Antibody Fv variants against a UBX domain-containing protein

A phenylalanine stood out at the site on the target, a UBX domain-containing protein from Bilateria, in a loop where it was followed by a proline and three basic residues. The structures and all effects on binding came from a model, and nothing was measured.

Target sequence: MPGIFSFGLIYISDPQTSLMIRFPDGNKQQLAVSRKSKLMALVLYVAENGFSNERYELVTNFPRRKLSYMDFELTLEDVGLYPQESVFVQAR

Starting design: VH: QVQLQESGPGLVKPSQTLSLTCTVSGGSIISPYYYWSWIRQPPGKGLEWIGVIDLDGDTFYSPSLKSRVSISWDTSKNQFSLKLSSVTPADTAVYYCARVKIAPKTAYLDYWGQGTMVTVSS VL: QSALTQPPSVSGTPGQSVTISCAGANNDVELGNFLSWYQQLPGTAPKLMIYKVSLRPSGIPDRFSGSKSGNTASLTISGLQAEDEADYYCASLTDNNTWVFGTGTKLTVL

Residues were numbered sequentially along each chain, and those without a VH or VL label belong to the target. In the starting model, VL Phe34 and VL Leu93 packed against Phe62 and Pro63. In CDR-H2, VH Asp54, Asp56 and Asp58 formed salt bridges with Lys66, the last also with Arg64. CDR-H1 lay against Tyr69 and Met70, and CDR-H3 against Pro63, Arg65 and Gly80. This design was the first running best.

The variant carrying VH D58G + VL L93W was predicted to bind far less well than the running best. VH Gly58 could not keep the aspartate's salt bridges to Arg64 and Lys66, and VL Trp93 only grazed Phe62, where leucine had packed against both Phe62 and Pro63. VH Asp56 picked up Arg64 but left Tyr69, and VH Asp54 lost Lys66.

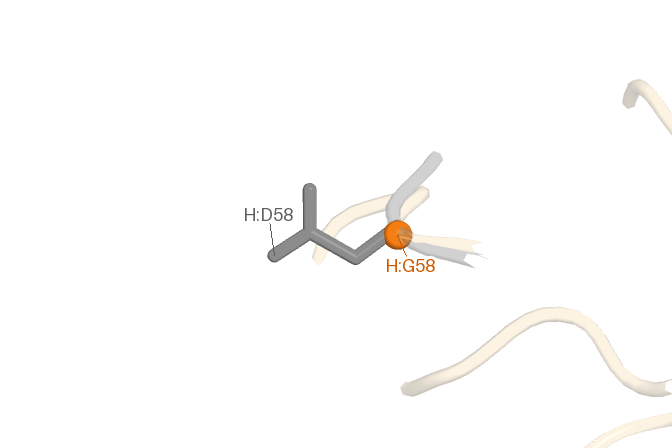
VH D58G, with the old binder laid onto the new pose, the old side chain gray and the new one orange; no target residue, otherwise blue, is close enough to be drawn. Only one of the repeated predictions is pictured each time, with dashes for its possible hydrogen bonds; the description keeps to bonds found in a majority of the models.

VH Y33I + VH Y35W severely impaired predicted binding. VH Tyr33 had rested on Met70, and VH Tyr35 had hydrogen-bonded to the Arg64 backbone. The variant could not be placed reliably on the target, so its new contacts were unknown.

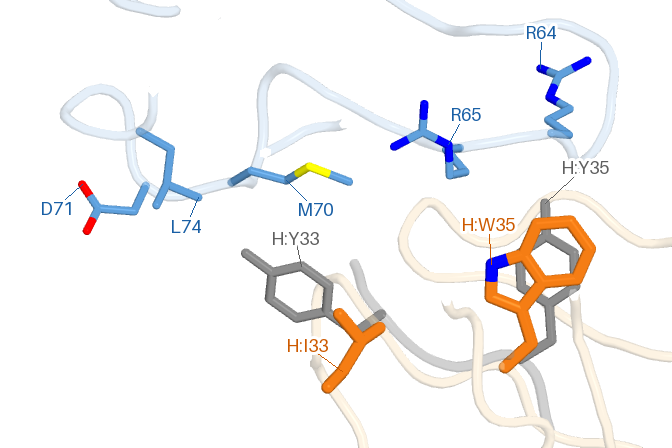
VH Y33I + VH Y35W laid onto the earlier pose, with target Arg64, Arg65 and Met70.

VH Y35F + VH D58F + VL D95F was expected to leave binding much weaker. The substitutions removed the hydroxyl of VH Tyr35, the charge that VH Asp58 offered Arg64 and Lys66, and an acid at the edge of Phe62. No dependable pose emerged.

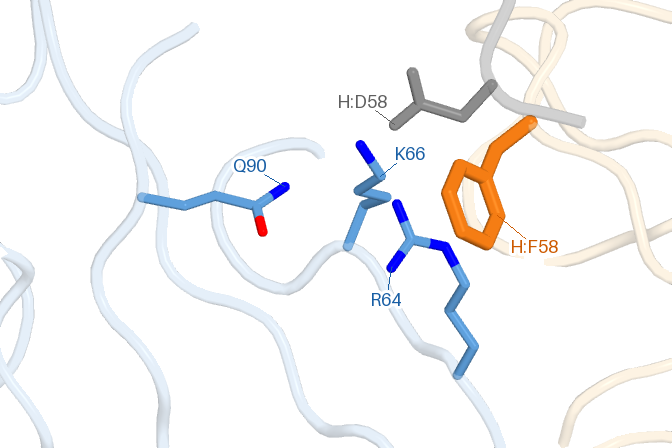
VH D58F with target Arg64, Lys66 and Gln90.

With VH D56Y + VH I102L + VL D95Y, the binder fell far short of the running best in the model. VH Asp56 had both paired with Lys66 and hydrogen-bonded to Tyr69, and a neutral ring could not supply that salt bridge. The pose was too uncertain to assess VH Leu102 or VL Tyr95.

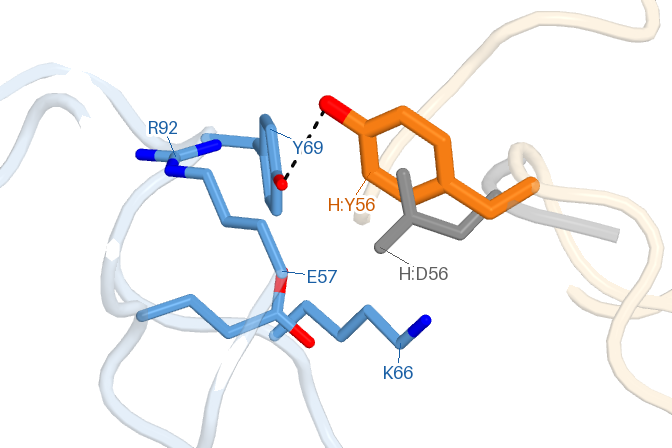
VH D56Y with target Glu57, Lys66 and Tyr69.

VH P32A + VH P104Y sharply reduced computed binding. VH Ala32 retained the packing on Tyr69 and Met70. VH Tyr104 kept Gly80 and gained a hydrogen bond to the Tyr82 backbone, but lost Arg65. Removing two prolines may also have loosened the loops.

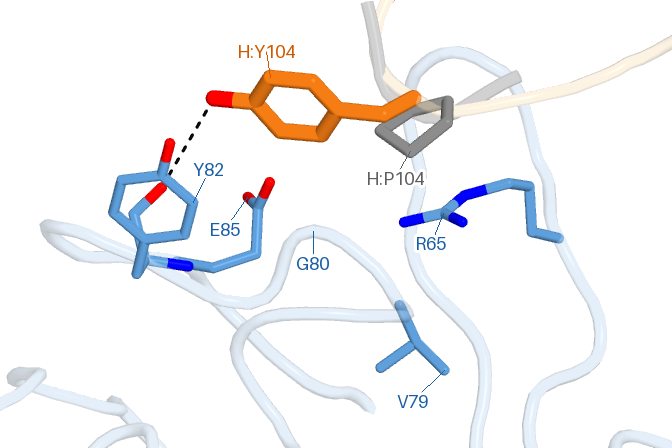
VH P104Y with target Arg65, Gly80 and Tyr82.

VH F60Y + VH P104G + VH A107G was predicted to bind much less tightly. VH Phe60 had packed against Arg64 and VH Pro104 against Arg65 and Gly80, while VH Ala107 had made no lasting contact. The model gave no trustworthy pose, possibly because two glycines made CDR-H3 too flexible.

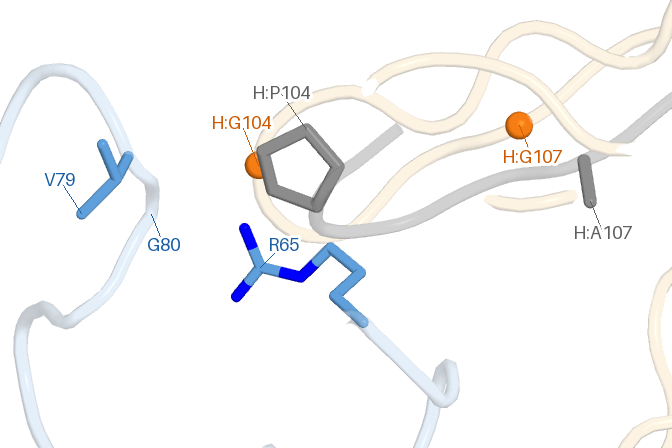
VH P104G + VH A107G with target Arg65, Val79 and Gly80.

The variant with VH F60M + VH I102L + VH P104K underperformed the running best in the prediction. VH Leu102 preserved the packing on Pro63 and Arg65, but VH Met60 lost Arg64, and VH Lys104 traded Arg65 for Tyr82. VL Leu93 also left Pro63, and VL Asn97 lost its hydrogen bonds to the Asn61 and Arg64 backbone.

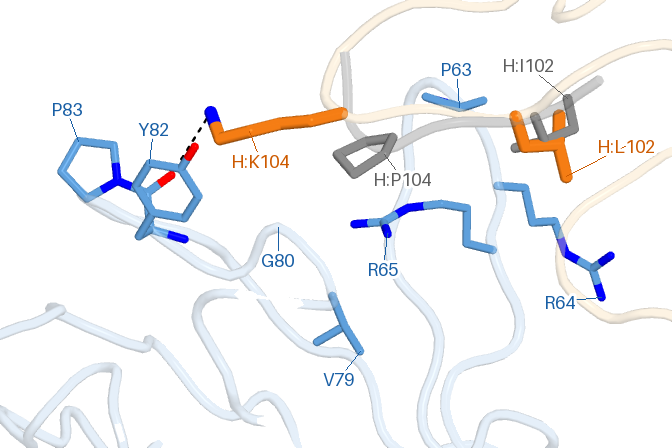
VH I102L + VH P104K with target Pro63, Arg65, Gly80 and Tyr82.

Introducing VH Y33D + VH D56W greatly impaired modelled binding. It replaced the ring lying on Met70 with a charge, and an acid paired with Lys66 with a bulky ring. Both plausibly suited their partners poorly, although no reliable pose was obtained.

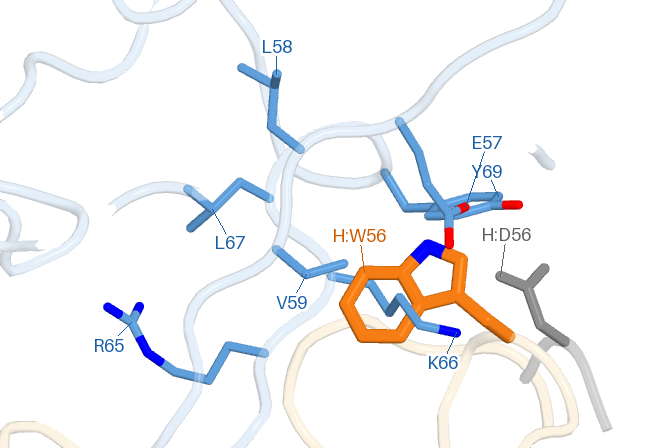
VH D56W laid onto the earlier pose, with target Glu57, Lys66 and Tyr69.

VH D56N + VH P104I was expected to weaken binding considerably, and its pose was unresolved. Asparagine kept the size of aspartate but not its charge, which suggested a need for the Lys66 salt bridge. The simultaneous loss of the proline on Arg65 could equally have been responsible.

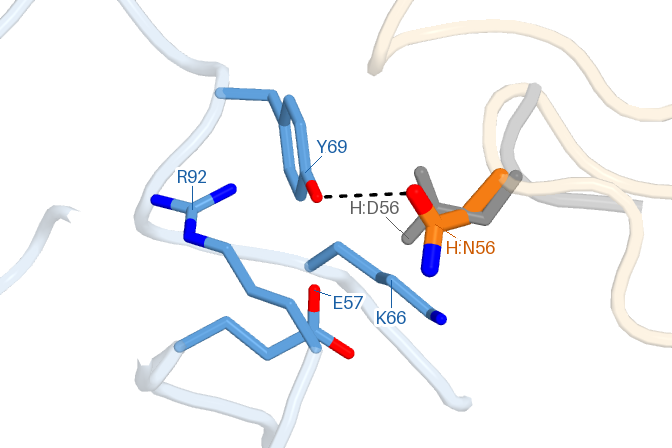
VH D56N with target Glu57, Lys66 and Tyr69.

Carrying VH K105W + VL N97E, the binder was computed to be far inferior to the running best. VH Lys105 had only brushed Tyr82, whereas VL Asn97 had hydrogen-bonded to the Asn61 and Arg64 backbone. Glutamate lacks the amide's hydrogen-bond donor, but without a credible pose the cause remained open.

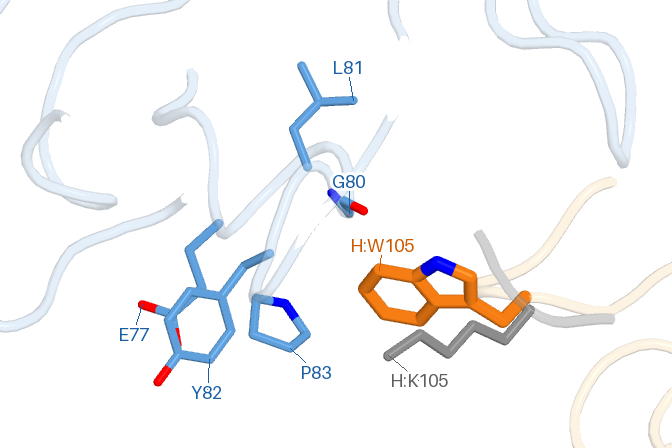
VH K105W laid onto the earlier pose, with target Gly80, Tyr82 and Pro83.

VH Y33R + VH D54Q markedly lowered predicted binding. The pose shifted, with VH Arg33 lying against Asp78 instead of Met70 and VH Gln54 bonding to the Arg64 backbone instead of pairing with Lys66. VH Pro32 and VH Leu55 both left Tyr69, and new packing on Phe62, Pro63 and Tyr82 apparently did not compensate.

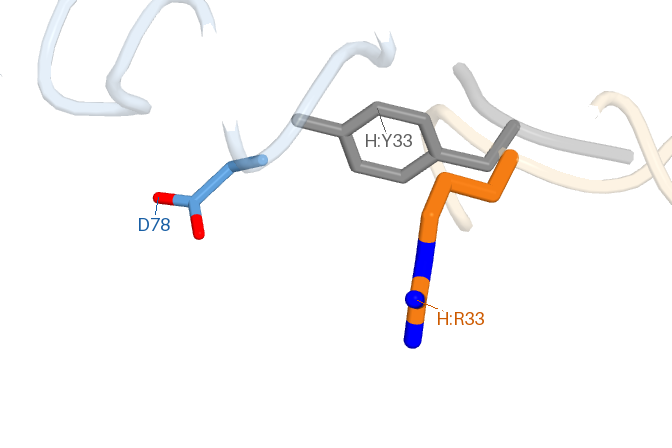
VH Y33R with target Asp78, the old binder laid onto the new pose.

VH D56G + VH D58F + VL D95S left the binder much weaker in the model. VH Gly56 scarcely reached Lys66, VH Phe58 merely packed on Arg64, and VL Ser95 stayed marginal to Phe62. VH Asp54 also lost its salt bridge, so Lys66 had none of its three acidic partners, which probably outweighed new hydrogen bonds from VH Tyr33 and VH Leu55.

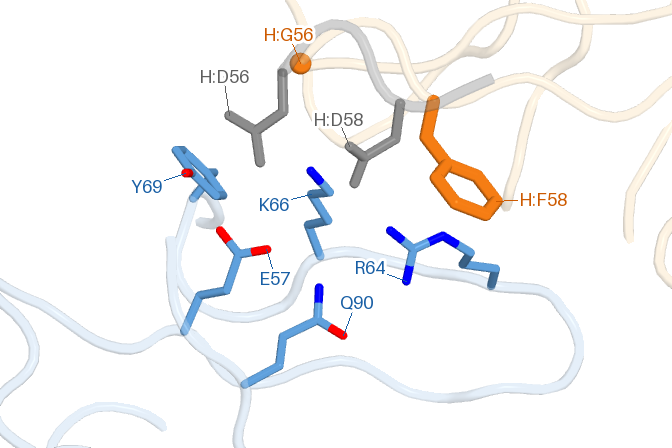
VH D56G + VH D58F with target Arg64, Lys66 and Tyr69.

The variant carrying VH D56E + VH A103L + VL N97Q was predicted to outperform the running best. VH Glu56 kept the Lys66 salt bridge and the Tyr69 contacts, and its longer chain also packed against Lys66, although it remained near the like-charged Glu57. VH Leu103 stayed peripheral. VL Gln97 lost the backbone hydrogen bonds and VL Leu93 left Phe62, while VL Asn96 engaged Asn61 and the Phe62 backbone. No substitution could be credited alone, and all three were carried forward.

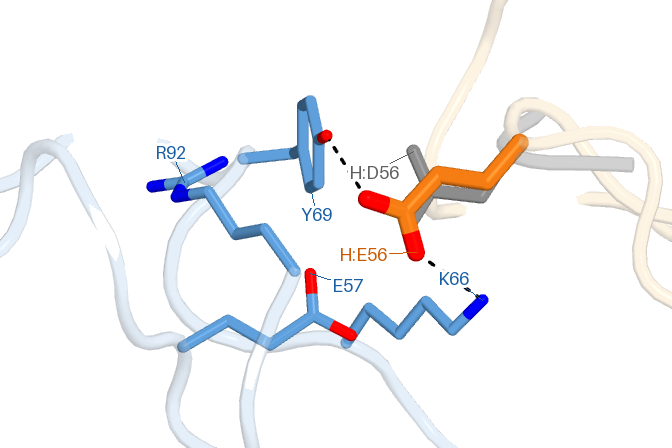
VH D56E with target Glu57, Lys66 and Tyr69.

Added to this new running best, VL V29I + VL D95E improved computed binding. VL Glu95 packed against Phe62, which aspartate had only grazed, presumably through its extra methylene. VL Ile29 made no steady contact, but VL Leu31 and VL Leu93 now also lay against Phe62. VL Gln97 bonded to the Asn61 backbone as VL Asn96 withdrew. Closer enclosure of the ring was a plausible explanation, and both substitutions were kept.

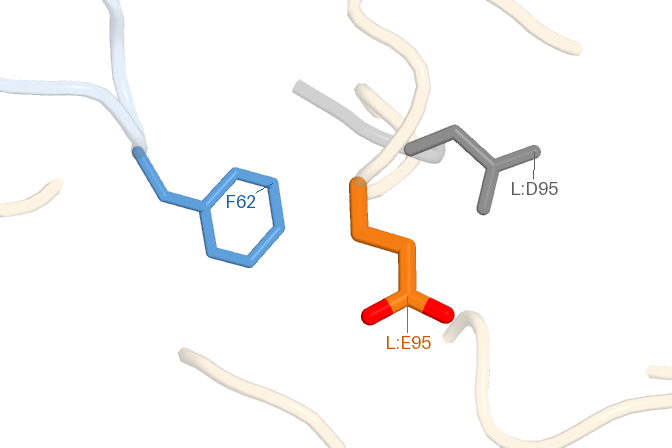
VL D95E with target Phe62.

VH Y35D + VH I102L was expected to tighten binding. VH Asp35 gave up the tyrosine's hydrogen bond and hardly touched Arg64, while VH Leu102 kept Arg65 but lost Pro63. VH Leu55 regained packing on Lys66. These contacts did not readily explain the gain, although an added acid may have complemented the basic loop. This variant became the running best.

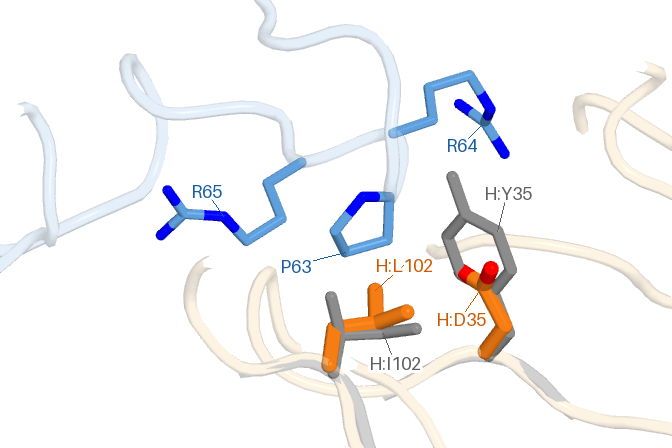
VH Y35D + VH I102L with target Pro63, Arg64 and Arg65.

With VH E56D + VH K105Y + VL T98I, the binder was modelled as weaker than the running best. VH Asp56 kept the same contacts as glutamate, and VL residue 98 remained clear of the target. VH Tyr105 exchanged a salt bridge that the lysine had by then formed with Glu85 for hydrogen bonds to the Gly80, Tyr82 and Gln84 backbone. That exchange may have been the cost, but it was not isolated.

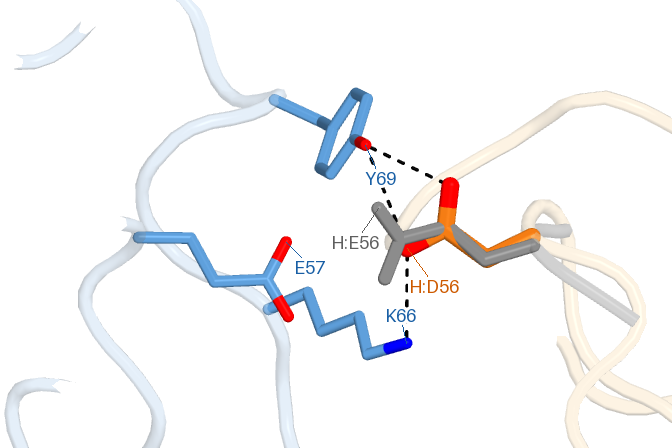
VH E56D with target Glu57, Lys66 and Tyr69.

VH Y33T + VL L93V impaired predicted binding. VH Thr33 no longer reached Met70, and VL Val93 lost Pro63 and kept only a glancing contact with Phe62. Both side chains were probably too short to preserve the hydrophobic packing.

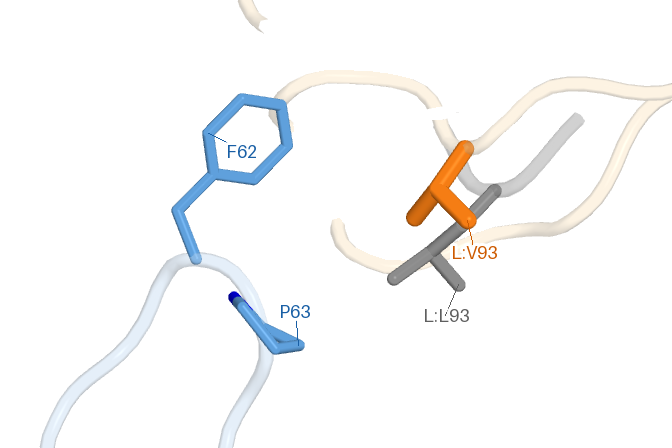
VL L93V with target Phe62 and Pro63.

The best design overall carried VH Y35D + D56E + I102L + A103L and VL V29I + D95E + N97Q. It was predicted to bind far better than the starting design, with a confidently modelled interface.

Final design: VH: QVQLQESGPGLVKPSQTLSLTCTVSGGSIISPYYDWSWIRQPPGKGLEWIGVIDLEGDTFYSPSLKSRVSISWDTSKNQFSLKLSSVTPADTAVYYCARVKLLPKTAYLDYWGQGTMVTVSS VL: QSALTQPPSVSGTPGQSVTISCAGANNDIELGNFLSWYQQLPGTAPKLMIYKVSLRPSGIPDRFSGSKSGNTASLTISGLQAEDEADYYCASLTENQTWVFGTGTKLTVL

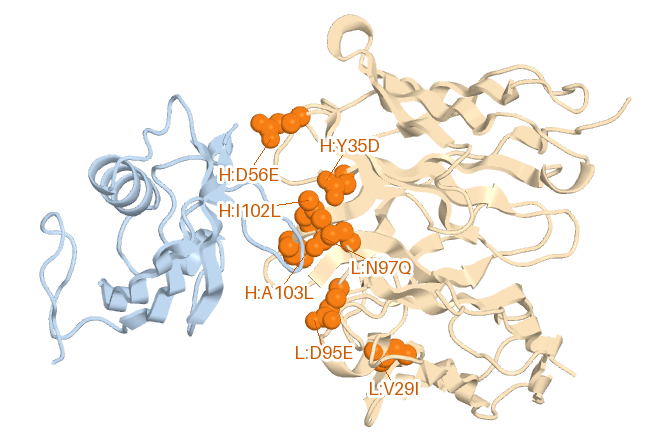
The whole final complex, with the target pale blue, the binder pale orange and the side chains that differ from the start as orange spheres.

Although substitutions were never tested singly, the predictions favored acids at VH 54, 56 and 58 around Lys66, with the glutamate at VH 56 also engaging Tyr69 and VH Phe60 lying against Arg64. They favored enclosing Phe62 with VL Leu31, Phe34, Leu93 and Glu95, and an amide at VL 97 beside the Asn61 backbone. On the flanks they favored VH Pro32 and VH Tyr33 on Met70, VH Leu102 and VH Pro104 on Arg65, and VH Lys105 opposite Glu85. The changes to avoid, by the same predictions, were neutralizing the CDR-H2 acids, replacing VH Tyr33 or VH Pro104, and making VL Leu93 either larger or smaller.